Mutating a minibinder against a putative lectin

The target is a putative alpha-N-acetylgalactosamine-specific lectin-like protein from Aspidochirotida.

Target sequence: MKRPNVITHLLLVLNATYVASSLLDVCHTCRSPWLHFDNNCYLFVDIPSNFTEAELFCQEMSDCDRPSHLASIHSVEEHTFIVETMLKLWRNDTADLQAWIGRSQPGTLTPAAWTDETSTGYDLTYPSNVDSTSTWFHTYCYQDLRFVCKK

Starting binder: MRFRLSDLRDYLVALLTAVNKKARGGGITEEELQEVVQMLEEMAEQHPNNRVVRMMYKYFKRMVEEQ

A model of the two together, with the target as the first chain:
């Protein structure tokens, strides 16, 4: 006896939606599953991966003239969007809610840089804030974490 | 004609999102996971150098093996 299968239904719906979308130019929009904030598209990926694999995954998701990388963060508003979206999407895993972003510092004498090569003027990695539960941490790149792509 | 892999990257990530959401709600069956793994295995054989396919296959294969 064959039950209705959510995965099969999703494949059918996504197939039909994808065909319709491919008849339109989507290079300037954020197509599902990408989420729009300000002038960028963000993808929240729930595949725990090390930093290098996460960055390469994001780069593979580049399209048209929009390169994709691990997310850079340039404002309080952008940081808030990312944190609140992580909580919304992944709330059932509240104890270890962490994700890779694209900040890289190979050694303490090397300046930090975003993998997308944008400005490093905004930085939430130092420990002076009172609300440490929302801070981004510098950790060893071999750790497997969820991650956020931005294009 | 069938979908080209380059046209399916967002589609594959959307599938991952749906599968993970269902798994967190406790409603995914072994049959459903095996269907996803079989599809990803075929795609990985046809596109062995595609990172998105490879990472998704590895992730879901591990999920089946841990059940």
């Amino acid at each position: 006896m064959k039950r209705p299968n959510v995965i099969t239904h999703l494949l059918l719906v996504l197939n039909a939606t994808y065909v319709a979308s491919s008849l339109l130019d989507v290079c300037h929009t954020c197509r599902s599953p990408w989420l729009h904030f300000d002038n960028n598209c963000y993808l929240f990926v729930d595949i725990p991966s090390n930093f290098t694999e996460a960055e390469l995954f994001c780069q593979e998701m580049s399209d048209c003239d929009r390169p994709s990388h691990l997310a850079s963060i340039h404002s309080v508003e952008e940081h808030t969007f990312i944190v609140e979206t992580m909580l919304k999407l992944w709330r059932n895993d509240t104890a270890d809610l962490q994700a890779w972003i694209g900040r890289s510092q190979p050694g303490t004498l090397t300046p930090a840089a975003w993998t997308d090569e944008t400005s490093t003027g905004y930085d939430l990695t130092y420990p002076s804030n009172v609300d440490s539960t929302s801070t981004w941490f510098h950790t060893y790149c071999y750790q497997d974490l969820r991650f956020v792509c931005k294009k | 004609m069938r979908f080209r892999l380059s046209d399916l990257r967002d589609y594959l990530v959307a599938l991952l999102t749906a599968v993970n959401k269902k798994a967190r709600g406790g409603g995914i069956t072994e049959e459903e996971l095996q269907e996803v793994v079989q599809m990803l295995e075929e795609m990985a054989e046809q596109h062995p150098n595609n990172r998105v396919v490879r990472m998704m296959y590895k992730y879901f294969k591990r999920m089946v093996e841990e059940q």

All structures and binding changes here are computational predictions, not observations.

1. Problem: The starting binder is the first parent sequence. Its R51, in helix 3, forms a salt bridge with target E53 and lies against L56. Is the R51T variant predicted to be a poorer binder? Solution: No, a better one, and it becomes the parent sequence. T51 trades the salt bridge for contact with target F57 while retaining L56. A compact, branched side chain probably suits this hydrophobic patch.

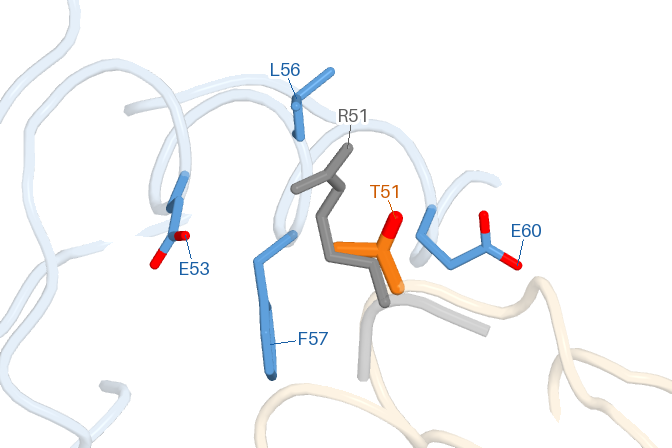
R51T, with the old side chain in gray, the new in orange, and target E53, L56, F57 and E60 in blue. Throughout, dashed lines are the polar contacts of just the one model drawn; the text counts only contacts that most of the models share.

2. Problem: In helix 1, binder L15 touches target L11, and binder K22 touches target V6 and I7. The binder's loop residue N50 hydrogen-bonds to target E60. Would you keep L15Y+K22S+N50Y or drop it? Solution: Either way; predicted binding hardly shifts, and the parent sequence stays. Y15 and S22 make no lasting contact, and Y50 only grazes E60. New hydrogen bonds from binder T51 to E60 may offset these losses.

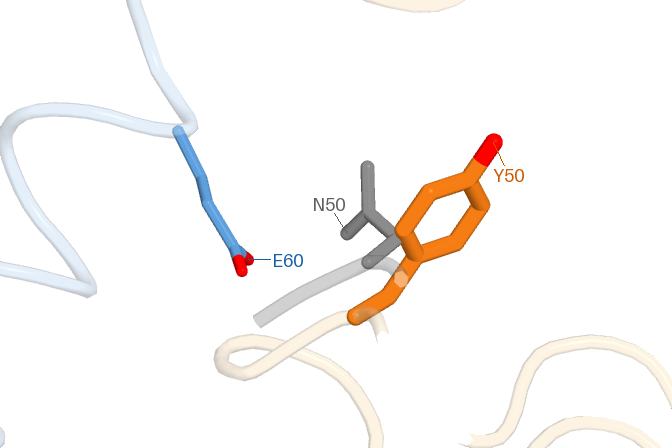
N50Y beside target E60.

3. Problem: Binder R4, in a loop, sits near the like-charged target R31. Binder S6, in helix 1, grazes target R31 and D63, and T51 rests on target L56 and F57. Is R4G+S6H+T51F modelled as stronger or weaker than the parent sequence? Solution: Weaker. G4 and H6 have no stable contacts, while F51 also reaches target E53. Its ring may be too bulky, since neighbouring binder N50 loses its hydrogen bond to target E60, but no mutation is isolated.

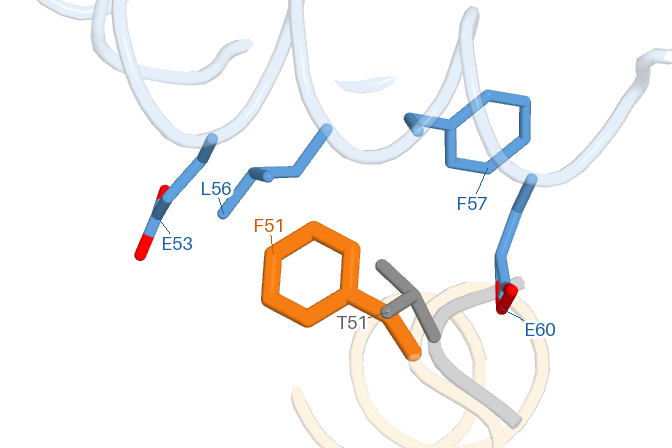
T51F with target E53, L56, F57 and E60.

4. Problem: Binder L5, in helix 1, has no regular partner on the target, whereas M55, in helix 3, lies against target E53 and F57. Is L5F+M55Q predicted to bind more poorly? Solution: Yes, far more poorly. The model cannot place this variant reliably. A polar glutamine may be ill suited to covering F57, although L5F could also contribute.

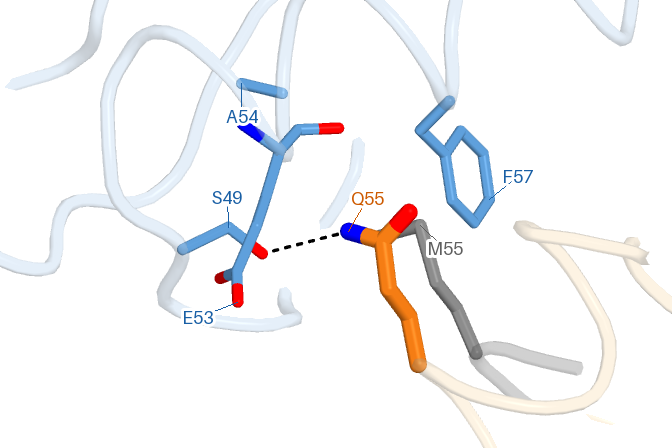
M55Q with target S49, E53, A54 and F57.

5. Problem: In the binder's opening loop, M1 brushes target S22 and F3 touches target Y18. In helix 1, N20 hydrogen-bonds to the backbone and side chain of target D46. Would you keep M1N+F3Y+N20D? Solution: Drop it; predicted binding suffers. N1 loses contact and Y3 retains Y18, while D20 replaces the hydrogen bonds with a negative charge beside D46. That repulsion is a plausible cause.

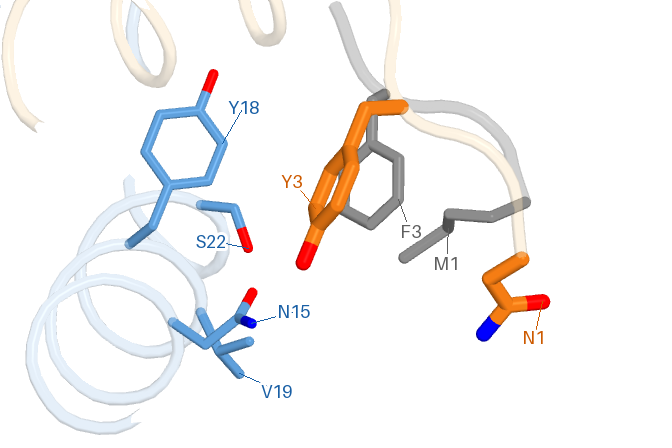
F3Y and M1N with target N15, Y18, V19 and S22.

6. Problem: Binder R4 lies near target R31, and T17, in helix 1, makes no lasting contact. Is R4Q+T17I expected to be a stronger binder or a weaker one? Solution: Stronger, and it becomes the parent sequence. Q4 has no stable partner, I17 grazes target F44 and V45, and binder R62 gains a salt bridge to target D144. Reduced repulsion and added hydrophobic surface may both help.

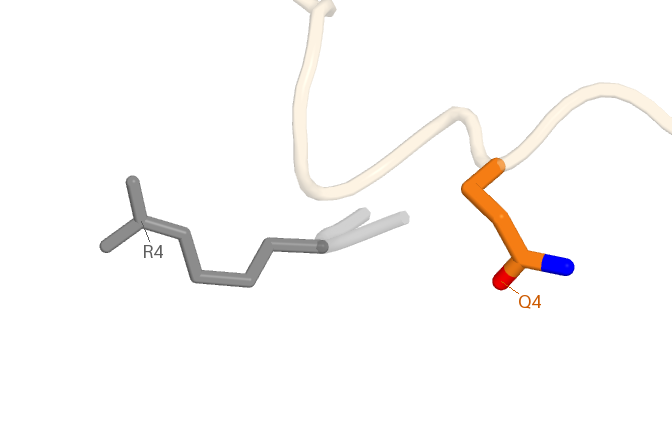
R4Q, with no target residue close enough to draw.

7. Problem: In helix 1, binder R9 hydrogen-bonds to the backbone of target E60 and S62 and touches M61. Binder D10 pairs with target R31, hydrogen-bonds to W34 and touches P33. Binder Y11 has no persistent contact. Is R9K+D10P+Y11R predicted to be a poorer binder? Solution: Yes, much poorer. K9 loses S62 and P10 only brushes P33 and M61, although R11 gains target L14, N15 and Y18. Proline probably hurts by removing the carboxylate and straining the helix.

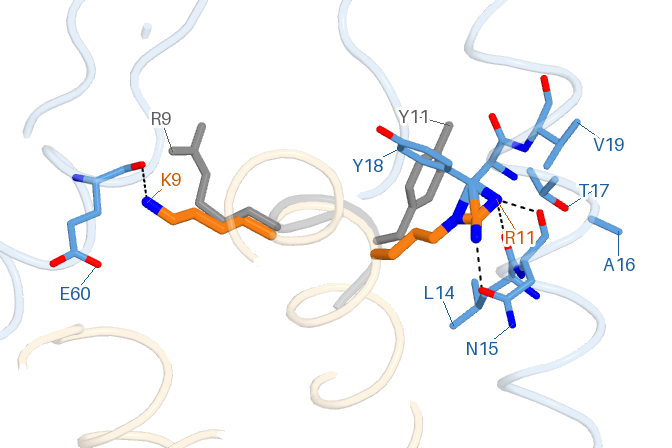
Y11R and R9K with target L14, N15, Y18 and E60.

8. Problem: Binder D10 engages target R31, P33 and W34. One helical turn away, A14 also touches P33, while binder N50 bonds to target E60. Would you keep D10E+A14K+N50K or drop it? Solution: Drop it; computed binding falls sharply. E10 retains R31 and W34 and adds a salt bridge to target K151, K14 touches target L14, S32 and P33, and K50 merely grazes E60. The salt bridge from binder R62 to target D144 disappears, but these mixed changes do not readily explain so large a fall.

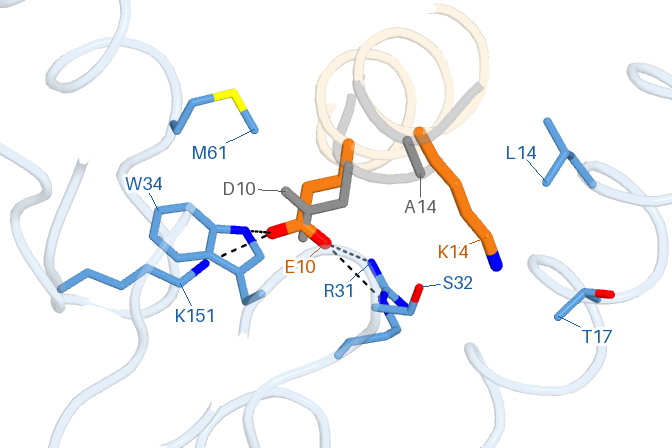
D10E and A14K with target L14, R31, S32, W34 and K151.

9. Problem: Binder V13, in helix 1, nestles against target L43, F57 and M61. Binder M56, in helix 3, touches target I47 and F57. Is V13L+M56V modelled as stronger or weaker? Solution: Weaker. L13 adds target P33, V56 only skims I47, and binder D10 loses target P33 and W34. The larger leucine may displace D10, though this variant cannot separate the mutations.

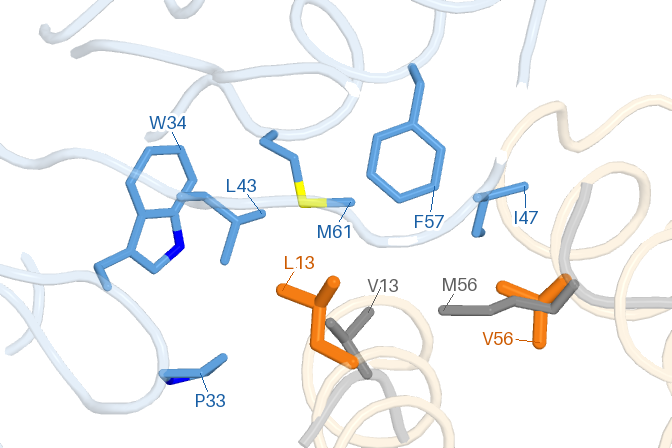
V13L and M56V with target P33, W34, L43, I47, F57 and M61.

10. Problem: Binder D10 and R24, in helix 1, and R54, in helix 3, form salt bridges with target R31, D46 and E53, respectively. Is D10E+R24Y+R54I predicted to bind more poorly than the parent sequence? Solution: Yes, far more poorly, and no dependable binding arrangement emerges. Removing both arginines may cost attraction to the target's acidic residues. D10E also appears in variant 8, so it too is suspect.

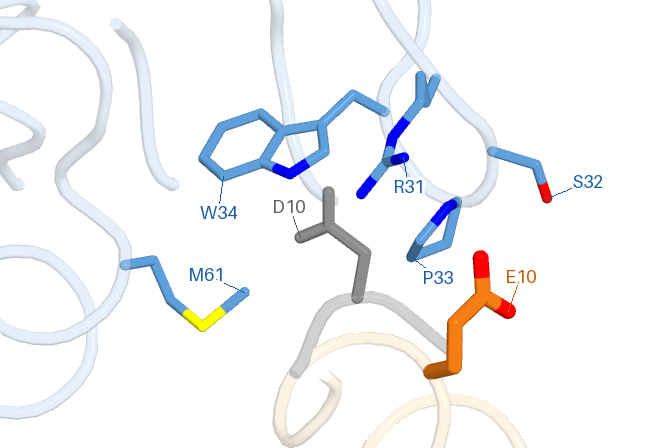
D10E laid onto the earlier pose, with target R31, S32, P33, W34 and M61.

11. Problem: Binder T51 rests on target L56 and F57. Would you keep T51L? Solution: Drop it; predicted binding declines. L51 retains only L56, and binder V52 loses target M61. Leucine is more hydrophobic than threonine but branches farther from the backbone, which suggests that shape matters here.

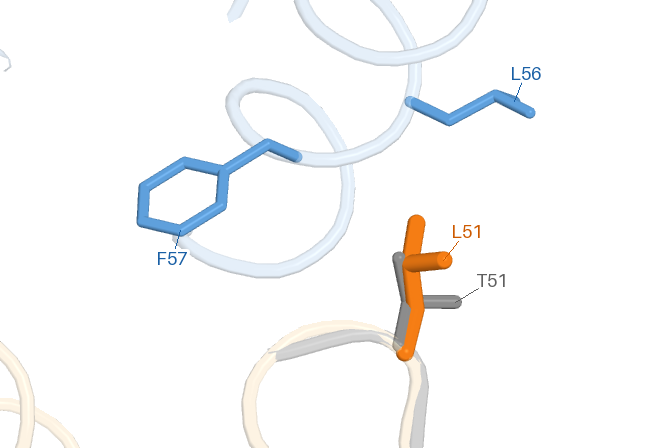
T51L with target L56 and F57.

12. Problem: Binder V13 sits against target L43, F57 and M61. Is V13L alone expected to strengthen or weaken binding? Solution: Weaken it. L13 keeps those partners and adds target P33, but the binder shifts and its D10 again loses target P33 and W34. One extra carbon apparently overfills the site, so V13L could account for the result of variant 9.

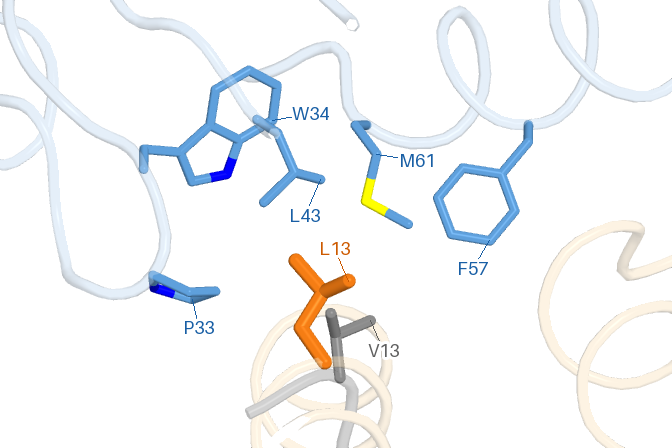
V13L with target P33, W34, L43, F57 and M61.

13. Problem: Binder A14 touches target P33, and Y59, in helix 3, lies against target I47 and P48. Is A14G+Y59R a poorer binder in the model? Solution: Yes, much poorer. The binder moves, G14 scarcely reaches P33, and R59 keeps only I47. Glycine may loosen helix 1, and arginine probably covers a nonpolar surface less well than an aromatic ring does.

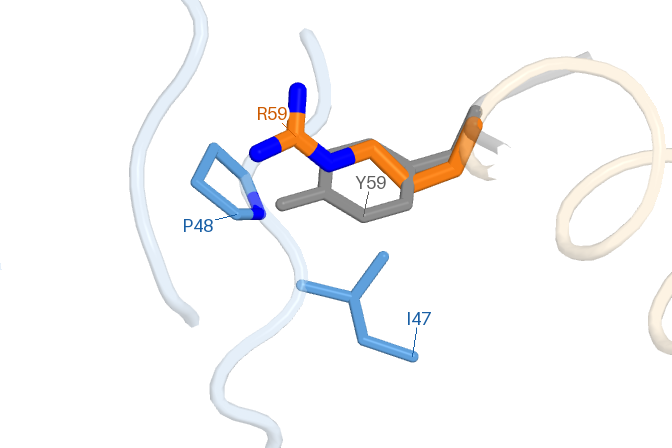
Y59R with target I47 and P48.

14. Problem: Binder R54 pairs with target E53, and binder Y59 covers target I47 and P48. Would you keep R54Y+Y59V or drop it? Solution: Drop it; predicted binding suffers greatly. The modelled complex is too uncertain to assign contacts. Tyrosine cannot replace the salt bridge, and valine may be too short to replace the ring; either could be responsible.

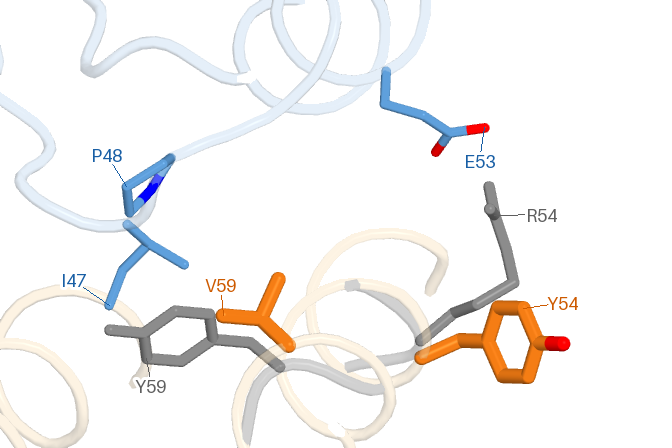
Y59V and R54Y laid onto the earlier pose, with target I47, P48 and E53.

15. Problem: In helix 1, binder N20 bonds to the backbone of target D46 and touches I47, while binder G25 has no lasting contact. Binder T51 meets target L56 and F57. Is N20Q+G25N+T51I predicted to be stronger or weaker? Solution: Stronger, and it becomes the parent sequence. Q20 keeps the backbone bond and leans on D46, N25 stays unengaged, and I51 touches target L56 and E60. Isoleucine shares threonine's branching at the beta carbon, which may let it fit better than leucine, but the gain belongs to the mutations jointly.

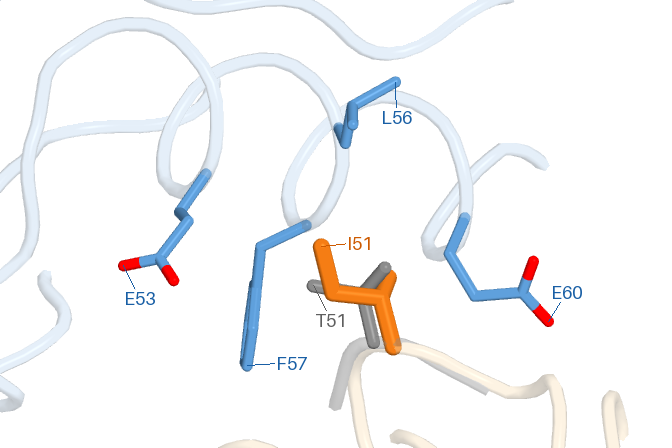
T51I with target E53, L56, F57 and E60.

16. Problem: Binder Q4 has no stable partner, I51 touches target L56 and E60, and binder M56 now only grazes target I47. Is Q4S+I51T+M56V predicted to be a poorer binder? Solution: No, a roughly equivalent one, and the parent sequence stays. S4 remains unengaged, T51 touches target L56 and F57, and V56 brushes target I47 and F57. Either beta-branched residue seems acceptable at binder position 51.

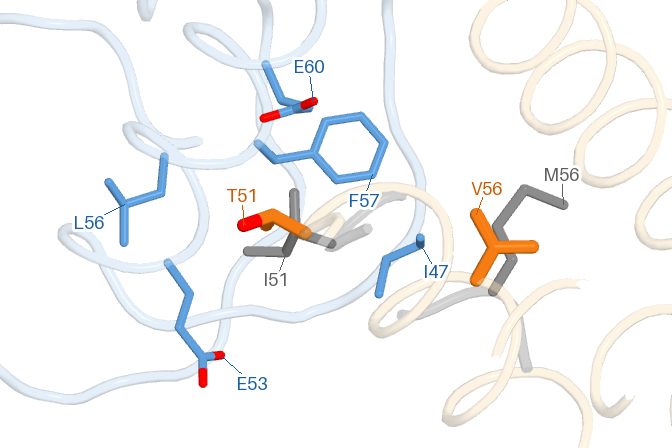
I51T and M56V with target I47, L56, F57 and E60.

17. Problem: Along binder helix 3, I51 touches target L56 and E60; V52 touches target F57, E60 and M61; and Y59 touches target I47. Would you keep I51T+V52A+Y59R? Solution: Drop it; computed binding deteriorates severely, with no trustworthy placement on the target. Since I51T is tolerated in variant 16, lost hydrophobic packing from V52A, Y59R or both is the likelier cause.

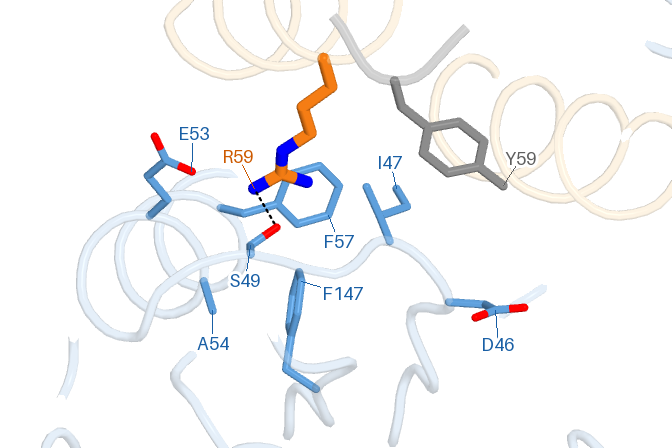
Y59R with target D46, I47, E53, F57 and F147.

The best design is variant 15, which carries R4Q+T17I+N20Q+G25N+R51I relative to the start and is predicted to bind far better, with a confidently modelled interface.

Final binder: MRFQLSDLRDYLVALLIAVQKKARNGGITEEELQEVVQMLEEMAEQHPNNIVVRMMYKYFKRMVEEQ

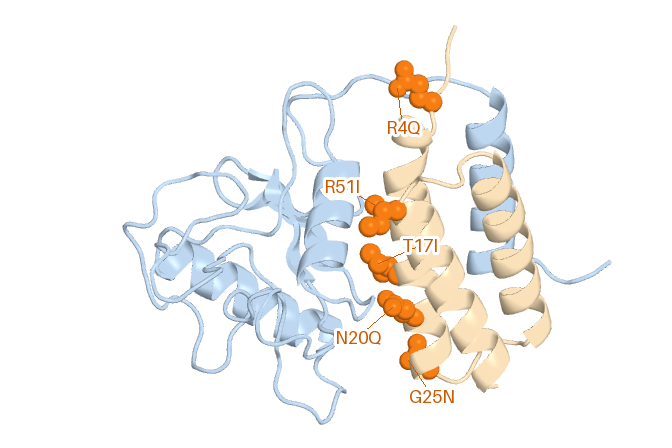
The final complex, with the target in pale blue, the binder in pale orange, and side chains that differ from the start as orange spheres.

The predictions favor closely fitted hydrophobic side chains on binder helices 1 and 3, covering target P33, L43, I47, L56, F57 and M61. Single mutations give the clearest evidence: valine is preferred to leucine at binder position 13, and threonine to arginine or leucine at 51, where isoleucine also serves. Combined mutations suggest retaining binder V52, M55 and the aromatic Y59, with isoleucine at 17.

Around this patch, they favor binder R9 for the backbone of target E60 and S62, binder D10 for target R31 and W34, and a neutral amide at binder position 20 for target D46. They disfavor leucine at 13 or 51. Less certainly, because the mutations come in groups, they disfavor a positive charge at binder position 4, a negative charge at 20, proline or glutamate at 10, and polar or smaller replacements along the contact face of helix 3.